Scientist: Let's go through this minibinder design run one mutant at a time. The target is the ribosomal subunit interface protein from Candidatus Andersenbacteria.
Target sequence: MKYSLRTEHIKLTSQDKEKLEDCLNRLEKHVEPPFVTDVSIIQDTHHLKGNIIRCIIMIEHGKKVYRAERSEDTVQNAIDAVCAALKSELASDHDKRKQHS
Starting binder: DLVPFEEGDPDYRLLKALMRIFRAANEYLEENPDASGERRRRVRRLARRSWEAIDRIFERKAAA

Backbone model:
Amino acid sequence: MKYSLRTEHIKLTSQDKEKLEDCLNRLEKHVEPPFVTDVSIIQDTHHLKGNIIRCIIMIEHGKKVYRAERSEDTVQNAIDAVCAALKSELASDHDKRKQHS
Amino acid sequence: DLVPFEEGDPDYRLLKALMRIFRAANEYLEENPDASGERRRRVRRLARRSWEAIDRIFERKAAA
């Protein structure tokens, strides 16, 4: 799955990238190609709050753009949260199409 | 949290154009790690501005 990746104030480990790609591959089961995915992962720079990681994923599919954003204490948790949100959005949209067919 | 954008929404074409710019800027930074610091900063600023505009578009849709 091709995707664009933007990071700000953080460098992803290979394990972080593997988690992201696994997540995107699972989401791919809910969308038929072609689609385009854009990922942003941003670390909050406020030292007193500890690690706050924002993860935003957008999926452009057909004539729709899906987007989810979550903030968590780790990159792994943020990716998981966004993936769950997008899976719910894609599944909901799929159900609506079935009702109209 | 946000509802998806669809063709027919007021900012749909603008959103798509901004996503193209955002993607291109990110790809440039990935493909050109050795570009000058000034050029990389300008491209990074372009990506940030595009993202902020995208974010505002989604905020307007959620408020509607």
Where on the target does the binder sit?

Colleague: Mostly on a sheet. The binder's first strand lies along the target strand K64 to R70, pairing backbone to backbone at V65. Its helix 1 covers V65, M58, E60, D38 and R6, and its helix 2 reaches I56, M58 and R67. The target's L86 and E89, on a helix, lie close to the start of the binder's strand. So the site has an apolar middle with charges around it. Keep in mind that the structures, and whether each change helps or hurts binding, are computed; no experiment has confirmed them.

Scientist: The starting design is the first parent. Is the P to I at position 4 mutant worth synthesizing if I'm after binding that is predicted to be tighter?

Colleague: Yes, likely worth it: it is predicted to bind better, and it becomes the parent. Position 4 is on the binder's strand, where P4 touches only target Y66. I4 touches K64, Y66 and E89, and its neighbour L2 now reaches A85 and E89. The larger apolar side chain probably covers more of the target. One contact goes, between binder W51 and target M58.

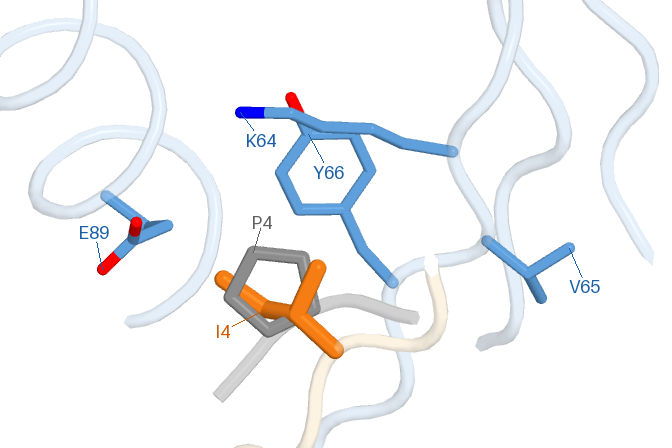
P to I at position 4, with the old side chain in gray, the new one in orange and target K64, V65, Y66 and E89 in blue. Each close-up shows one of several predicted models, with close polar atoms joined by dashes; the text follows the consensus of the predictions, so the two can differ.

Scientist: Next, a triple mutant: F to W at position 5, W to F at 51 and I to V at 54. Is complex formation favoured or disfavoured?

Colleague: Disfavoured, by prediction, so the parent stays. On the strand, W5 keeps the backbone pairing with target V65 and adds contact with V65 and R67. On helix 2, F51 leaves R6 for S40 and I42, while V54 only grazes M58, which I54 covers properly. The smaller side chains on helix 2 may cost more than W5 brings, but the three replacements aren't separated.

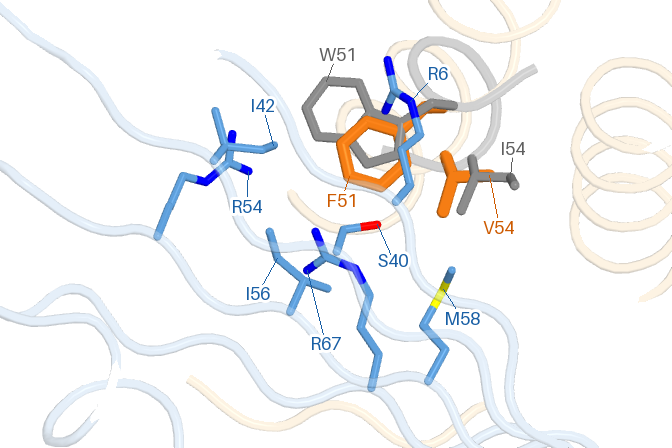
W to F at position 51 and I to V at position 54, with target R6, S40, I42, R54, I56, M58 and R67.

Scientist: Would you expect L to Y at position 2, I to E at 4 and A to L at 17, made together, to destabilise the binder–target complex?

Colleague: Yes, the complex is likely destabilised, and the parent is unchanged. Y2 still lies against target A68, L86 and E89, and adds Y66. E4 keeps Y66 but loses K64 and E89, and it comes near D93, another acid. That repulsion is a plausible cause, though no single replacement can be blamed. Position 17, on helix 1, has no steady target contact either way.

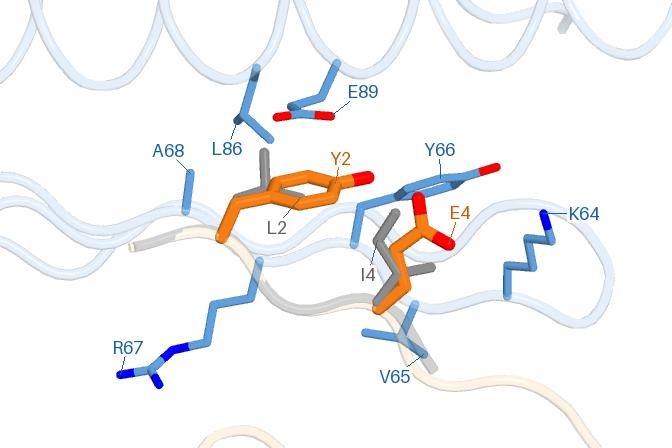
L to Y at position 2 and I to E at position 4, with target K64, V65, Y66, R67, A68, L86 and E89.

Scientist: Say whether F to W at position 22 raises binding.

Colleague: It does, according to the prediction, and this mutant is the new parent. Position 22 is on helix 1, over the sheet. F22 sits against target R6 and M58; W22 keeps M58 and trades R6 for D38. The wider aromatic side chain probably fills this spot better, though the contact list itself is no longer than before.

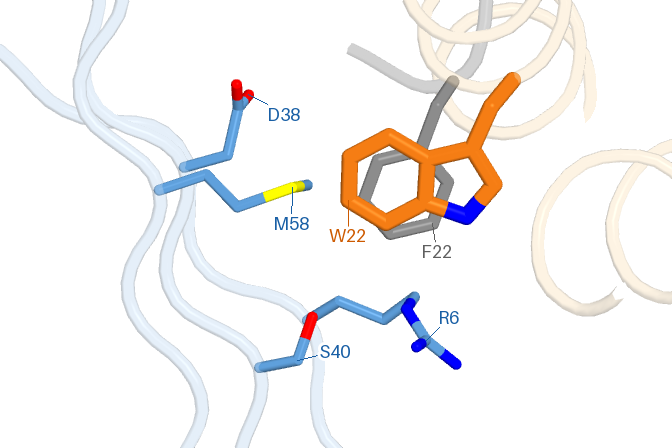
F to W at position 22, with target R6, D38, S40 and M58.

Scientist: Back to the strand. Is the L to G at position 2 mutant a stronger or weaker binder than the parent?

Colleague: Much weaker, as modelled, so it is dropped. L2 rests on target A68, A85, L86 and E89. G2 has no side chain to do that and offers only a backbone H-bond to E89. Nearby, D1 loses its backbone pairing with E69, and I4 loses touch with E89. The missing apolar side chain is the likely reason.

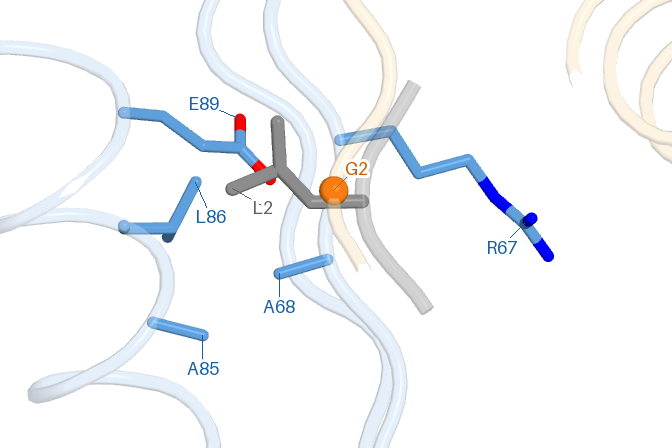
L to G at position 2, with target R67, A68, A85, L86 and E89.

Scientist: And Y to G at position 12: could you say whether the binder attaches to the target better than before?

Colleague: No, it is expected to attach less well, and the parent stands. Y12, on helix 1, lies against target K63, and G12 touches nothing. The losses spread: I4 lets go of K64, and K16 gives up both its contact and its salt bridge with E60. Removing a large side chain probably leaves this edge poorly covered.

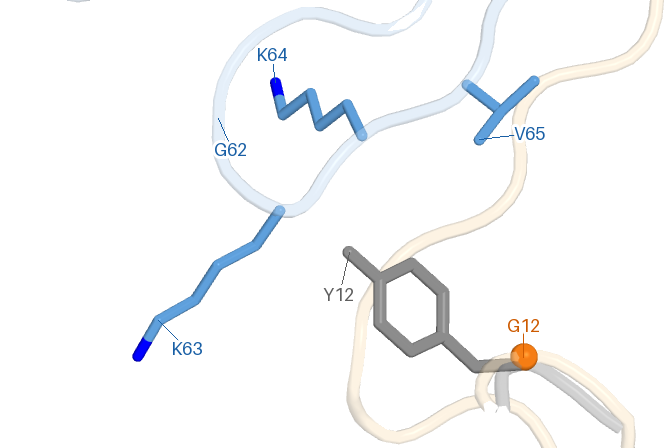
Y to G at position 12, with target G62, K63, K64 and V65.

Scientist: Is the W to E at position 51 mutant worth synthesizing, again with better predicted binding as the goal?

Colleague: No, it probably binds far worse, and it isn't kept. On helix 2, W51 packs against target I56. E51 swaps that for a salt bridge with R6 and an H-bond to S40, which look attractive on paper. Yet W22 loses M58, and L2 loses A85 and L86. Placing a negative charge here perhaps costs more than the new polar contacts return.

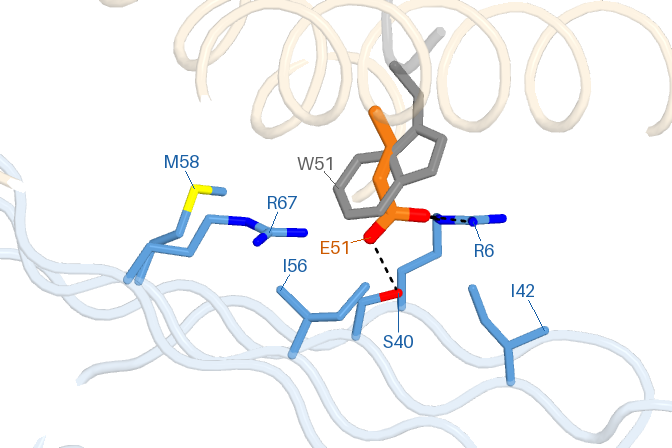
W to E at position 51, with target R6, S40, I42, I56, M58 and R67.

Scientist: Is complex formation favoured or disfavoured by F to M at position 5, L to E at 15 and D to E at 55, all together?

Colleague: Strongly disfavoured in the prediction; the parent holds. M5 keeps the strand's backbone pairing with target V65. E15, on helix 1, still lies against V65, but an acid is a poor partner for an apolar valine, which may be part of the trouble. On helix 2, E55 bridges to R54 instead of R67. M19 also loses V65, and W22 loses M58. The blame can't be divided among the three.

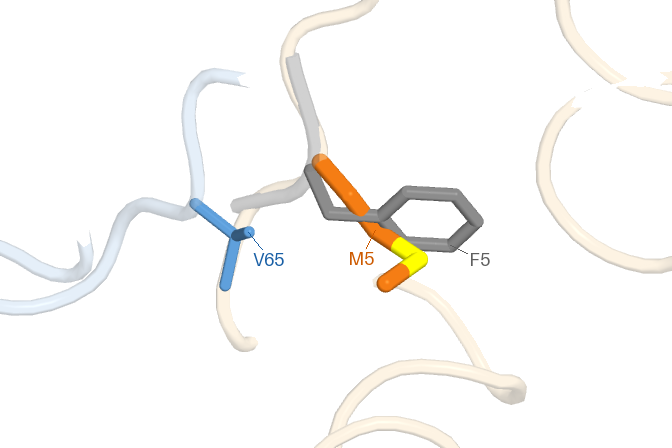
F to M at position 5, with target V65.

Scientist: Would you expect W to E at position 22 to destabilise the complex?

Colleague: Yes, it is likely destabilised, so W22 stays in the parent. The tryptophan covers target D38 and M58. E22 gives up both for a salt bridge with R6, while binder W51 shifts from I56 to I42 and S40. One salt bridge probably doesn't repay the loss of a broad aromatic surface.

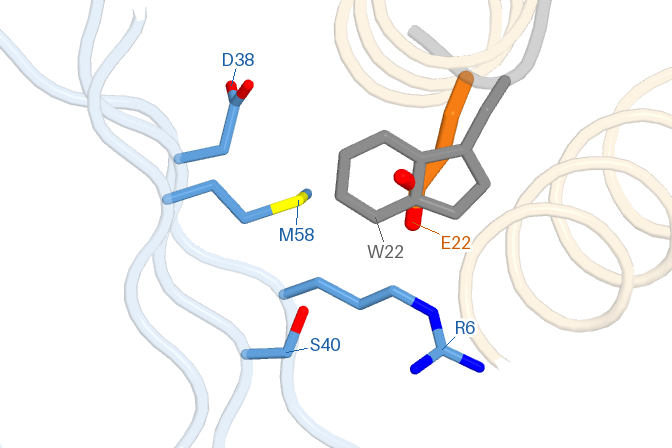
W to E at position 22, with target R6, D38, S40 and M58.

Scientist: Say whether L to Y at position 2, this time alone, raises binding.

Colleague: It doesn't; it is predicted to lower it a great deal, and the parent is kept. Y2 holds on to target A68 and E89 but loses A85 and L86, both apolar. Tyrosine's polar hydroxyl is probably less at home there than leucine's purely apolar side chain.

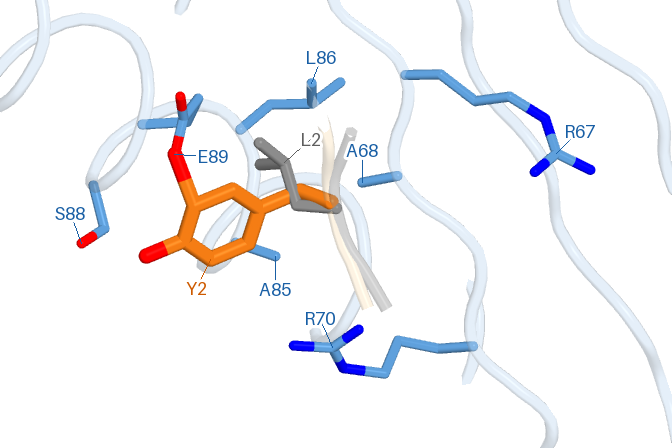
L to Y at position 2, with target R67, A68, R70, A85, L86, S88 and E89.

Scientist: Now four at once: D to S at position 1, E to D at 7, R to G at 23 and D to P at 55. Stronger or weaker than the parent?

Colleague: Far weaker, by prediction, and the parent remains. The model doesn't settle on a reliable arrangement for this mutant, so there are no new contacts to read. In the parent, E7 and R23 form salt bridges with target K63 and with D38 and E60, and D55 bridges to R67. Losing R23's charge could well hurt, but nothing here isolates it.

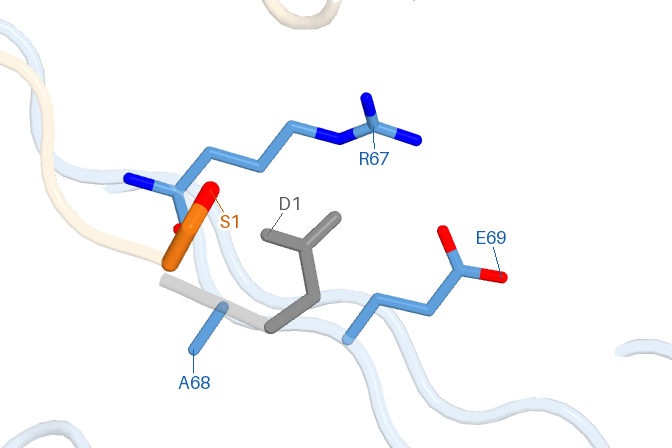
D to S at position 1, laid onto the earlier design's pose, with target R67, A68 and E69.

Scientist: Another four: D to S at position 1, L to F at 2, F to M at 5 and L to I at 46. Does the binder attach better than before?

Colleague: Yes, it is expected to attach better, and this is the new parent. S1 keeps the backbone pairing with target E69 and adds a backbone H-bond to R70. F2 keeps A68, L86 and E89, and exchanges A85 for Y66. M5 still pairs with V65, and position 46, on helix 2, has no steady target contact. F2 is large yet has no hydroxyl, which may suit this apolar spot, but the gain belongs to the set.

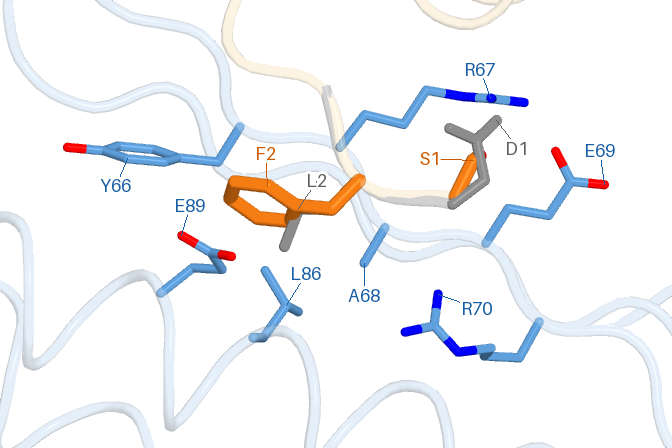
L to F at position 2 and D to S at position 1, with target Y66, R67, A68, E69, R70, L86 and E89.

Scientist: Is the mutant with M to R at position 19, W to Y at 22, R to M at 23 and I to L at 54 worth synthesizing?

Colleague: No, it probably binds far worse, so the parent stands. R19 gains salt bridges with target D38 and E60, but M23 loses that same pair. R19, Y22 and L54 all lose M58, and Y22 keeps only D38. Thinner apolar cover over M58 is a reasonable suspect, though F58 moves onto it and the four replacements can't be told apart.

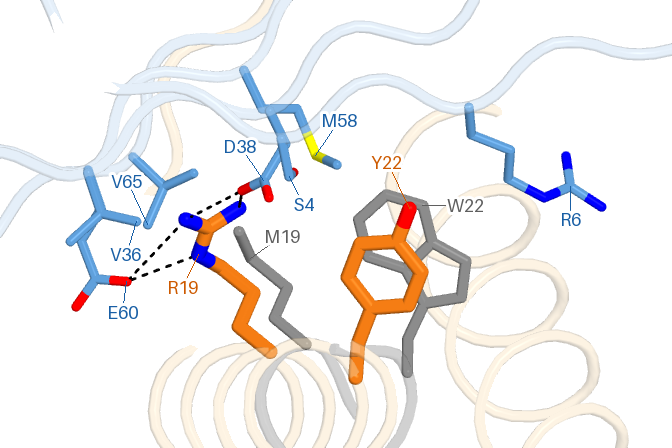
M to R at position 19 and W to Y at position 22, with target S4, R6, V36, D38, M58, E60 and V65.

Scientist: Is complex formation favoured or disfavoured by W to Q at position 51?

Colleague: Neither; it is predicted to be about the same, and the parent isn't replaced. W51 lies on target R6, S40 and I56, while Q51 has just an H-bond to S40. Around it, W22 gains S4 and V39 but loses M58, and R20 loses a salt bridge with E60. Gains and losses seem to balance. Unlike glutamate, glutamine brings no charge.

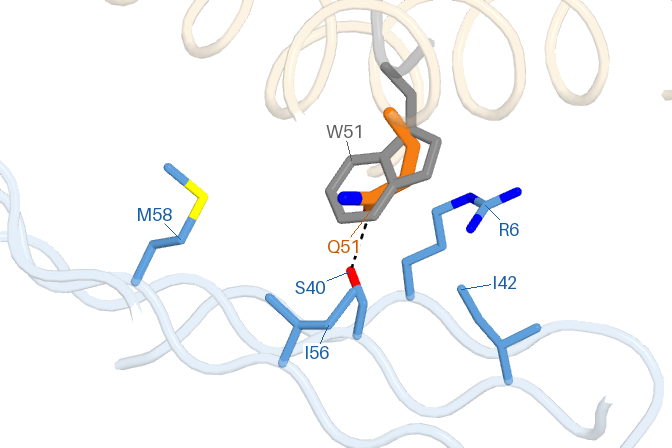
W to Q at position 51, with target R6, S40, I42, I56 and M58.

Scientist: Would E to V at position 6 destabilise the complex?

Colleague: No, predicted stability stays about the same, so the parent carries on. E6, on the strand, lies along target K64, and V6 only brushes K63 and K64. This position probably contributes little with either side chain.

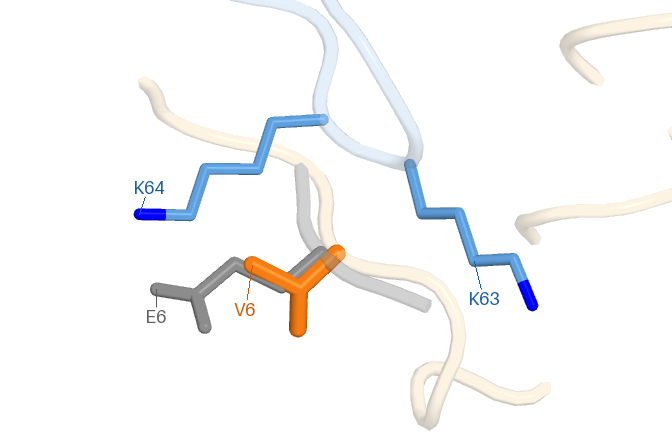
E to V at position 6, with target K63 and K64.

Scientist: Say whether Y to W at position 12, N to V at 26 and W to Q at 51 together raise binding.

Colleague: They do, in the prediction, and this mutant becomes the parent. W12 extends from target K63 to K64 and V65. V26, also on helix 1, settles against R6, which N26 hardly reaches. Q51 makes its H-bond to S40, as before. Since W to Q at 51 alone leaves predicted binding level, the gain probably comes from the larger or more apolar side chains at 12 and 26, in unknown shares.

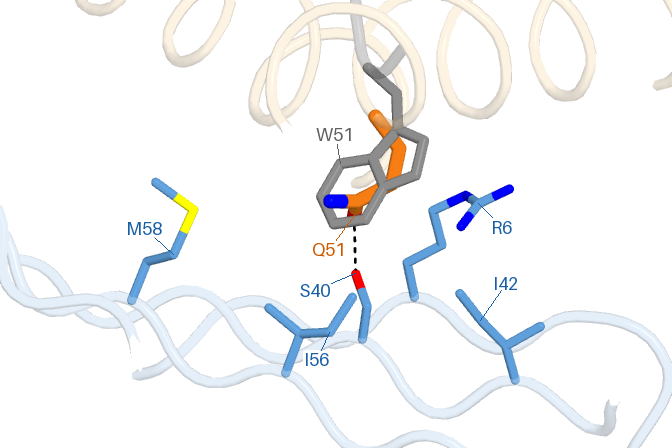
W to Q at position 51, with target R6, S40, I42, I56 and M58.

Scientist: What about E to T at position 6, W to R at 12, R to D at 48 and I to L at 54: stronger or weaker than the parent?

Colleague: Much weaker, as computed, and it is rejected. R12 barely meets target K63 and loses K64 and V65; a positive charge beside two lysines is a likely problem. T6 and L54 have only slight contact, and D48, on helix 2, bridges to R6 but sits near E8, a like charge. E7 also loses its backbone pairing with K63. The shares stay unknown.

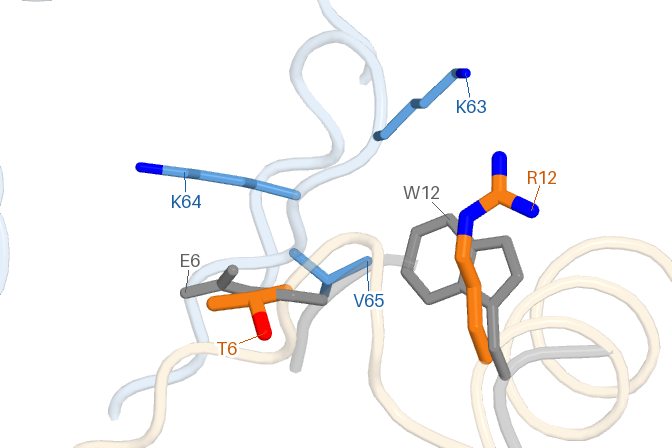
W to R at position 12 and E to T at position 6, with target K63, K64 and V65.

Scientist: With K to Y at position 16, does the binder attach better than before?

Colleague: No, about as before, by prediction, so the parent is retained. K16, on helix 1, has a salt bridge with target E60, and Y16 scarcely touches it. R20 picks up a salt bridge with E60, which probably makes up for the loss.

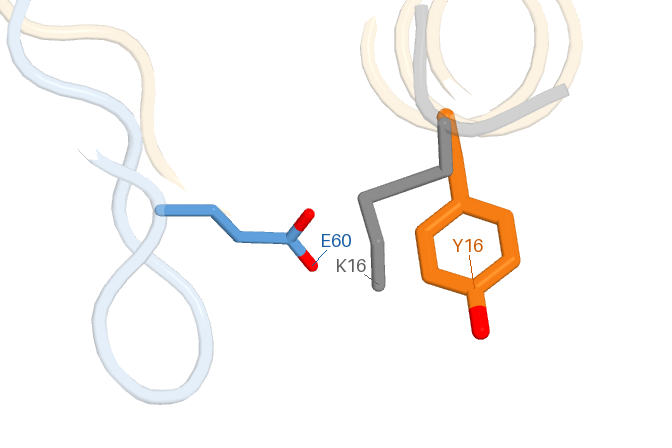
K to Y at position 16, with target E60.

Scientist: Which sequence is the best overall, then?

Colleague: The parent from the 12, 26 and 51 mutant, predicted to bind far better than the starting design.
Best design: SFVIMEEGDPDWRLLKALMRIWRAAVEYLEENPDASGERRRRVRRIARRSQEAIDRIFERKAAA

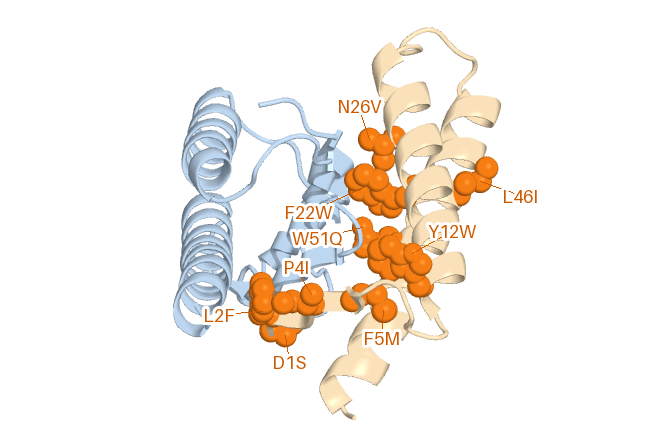
The whole final complex, target in pale blue and binder in pale orange, with side chains that differ from the start as orange spheres.

Scientist: So what does this target want from a binder?

Colleague: The predictions favor an apolar strand that keeps its backbone pairing with target V65, R67 and E69. Position 2 needs a sizeable apolar side chain: L serves, F appears in a winning set, and G and Y alone are costly. At 4, I beats P. Position 5 pairs through its backbone, and F or M can do that.

On helix 1, position 22 wants W over target D38 and its neighbours, not an acid. Position 12 wants a large aromatic near K63 and K64; G hurts, and R fails within a set. Keeping M19 and L15 apolar and R23 positive, facing D38 and E60, looks prudent, though changes there were only tried in combination.

On helix 2, position 51 tolerates Q but not E. I54 is probably best left over M58, though it too changed only within sets. Positions 6 and 16 have some freedom. Above all, avoid trading apolar cover for a lone salt bridge, and avoid putting like charges together.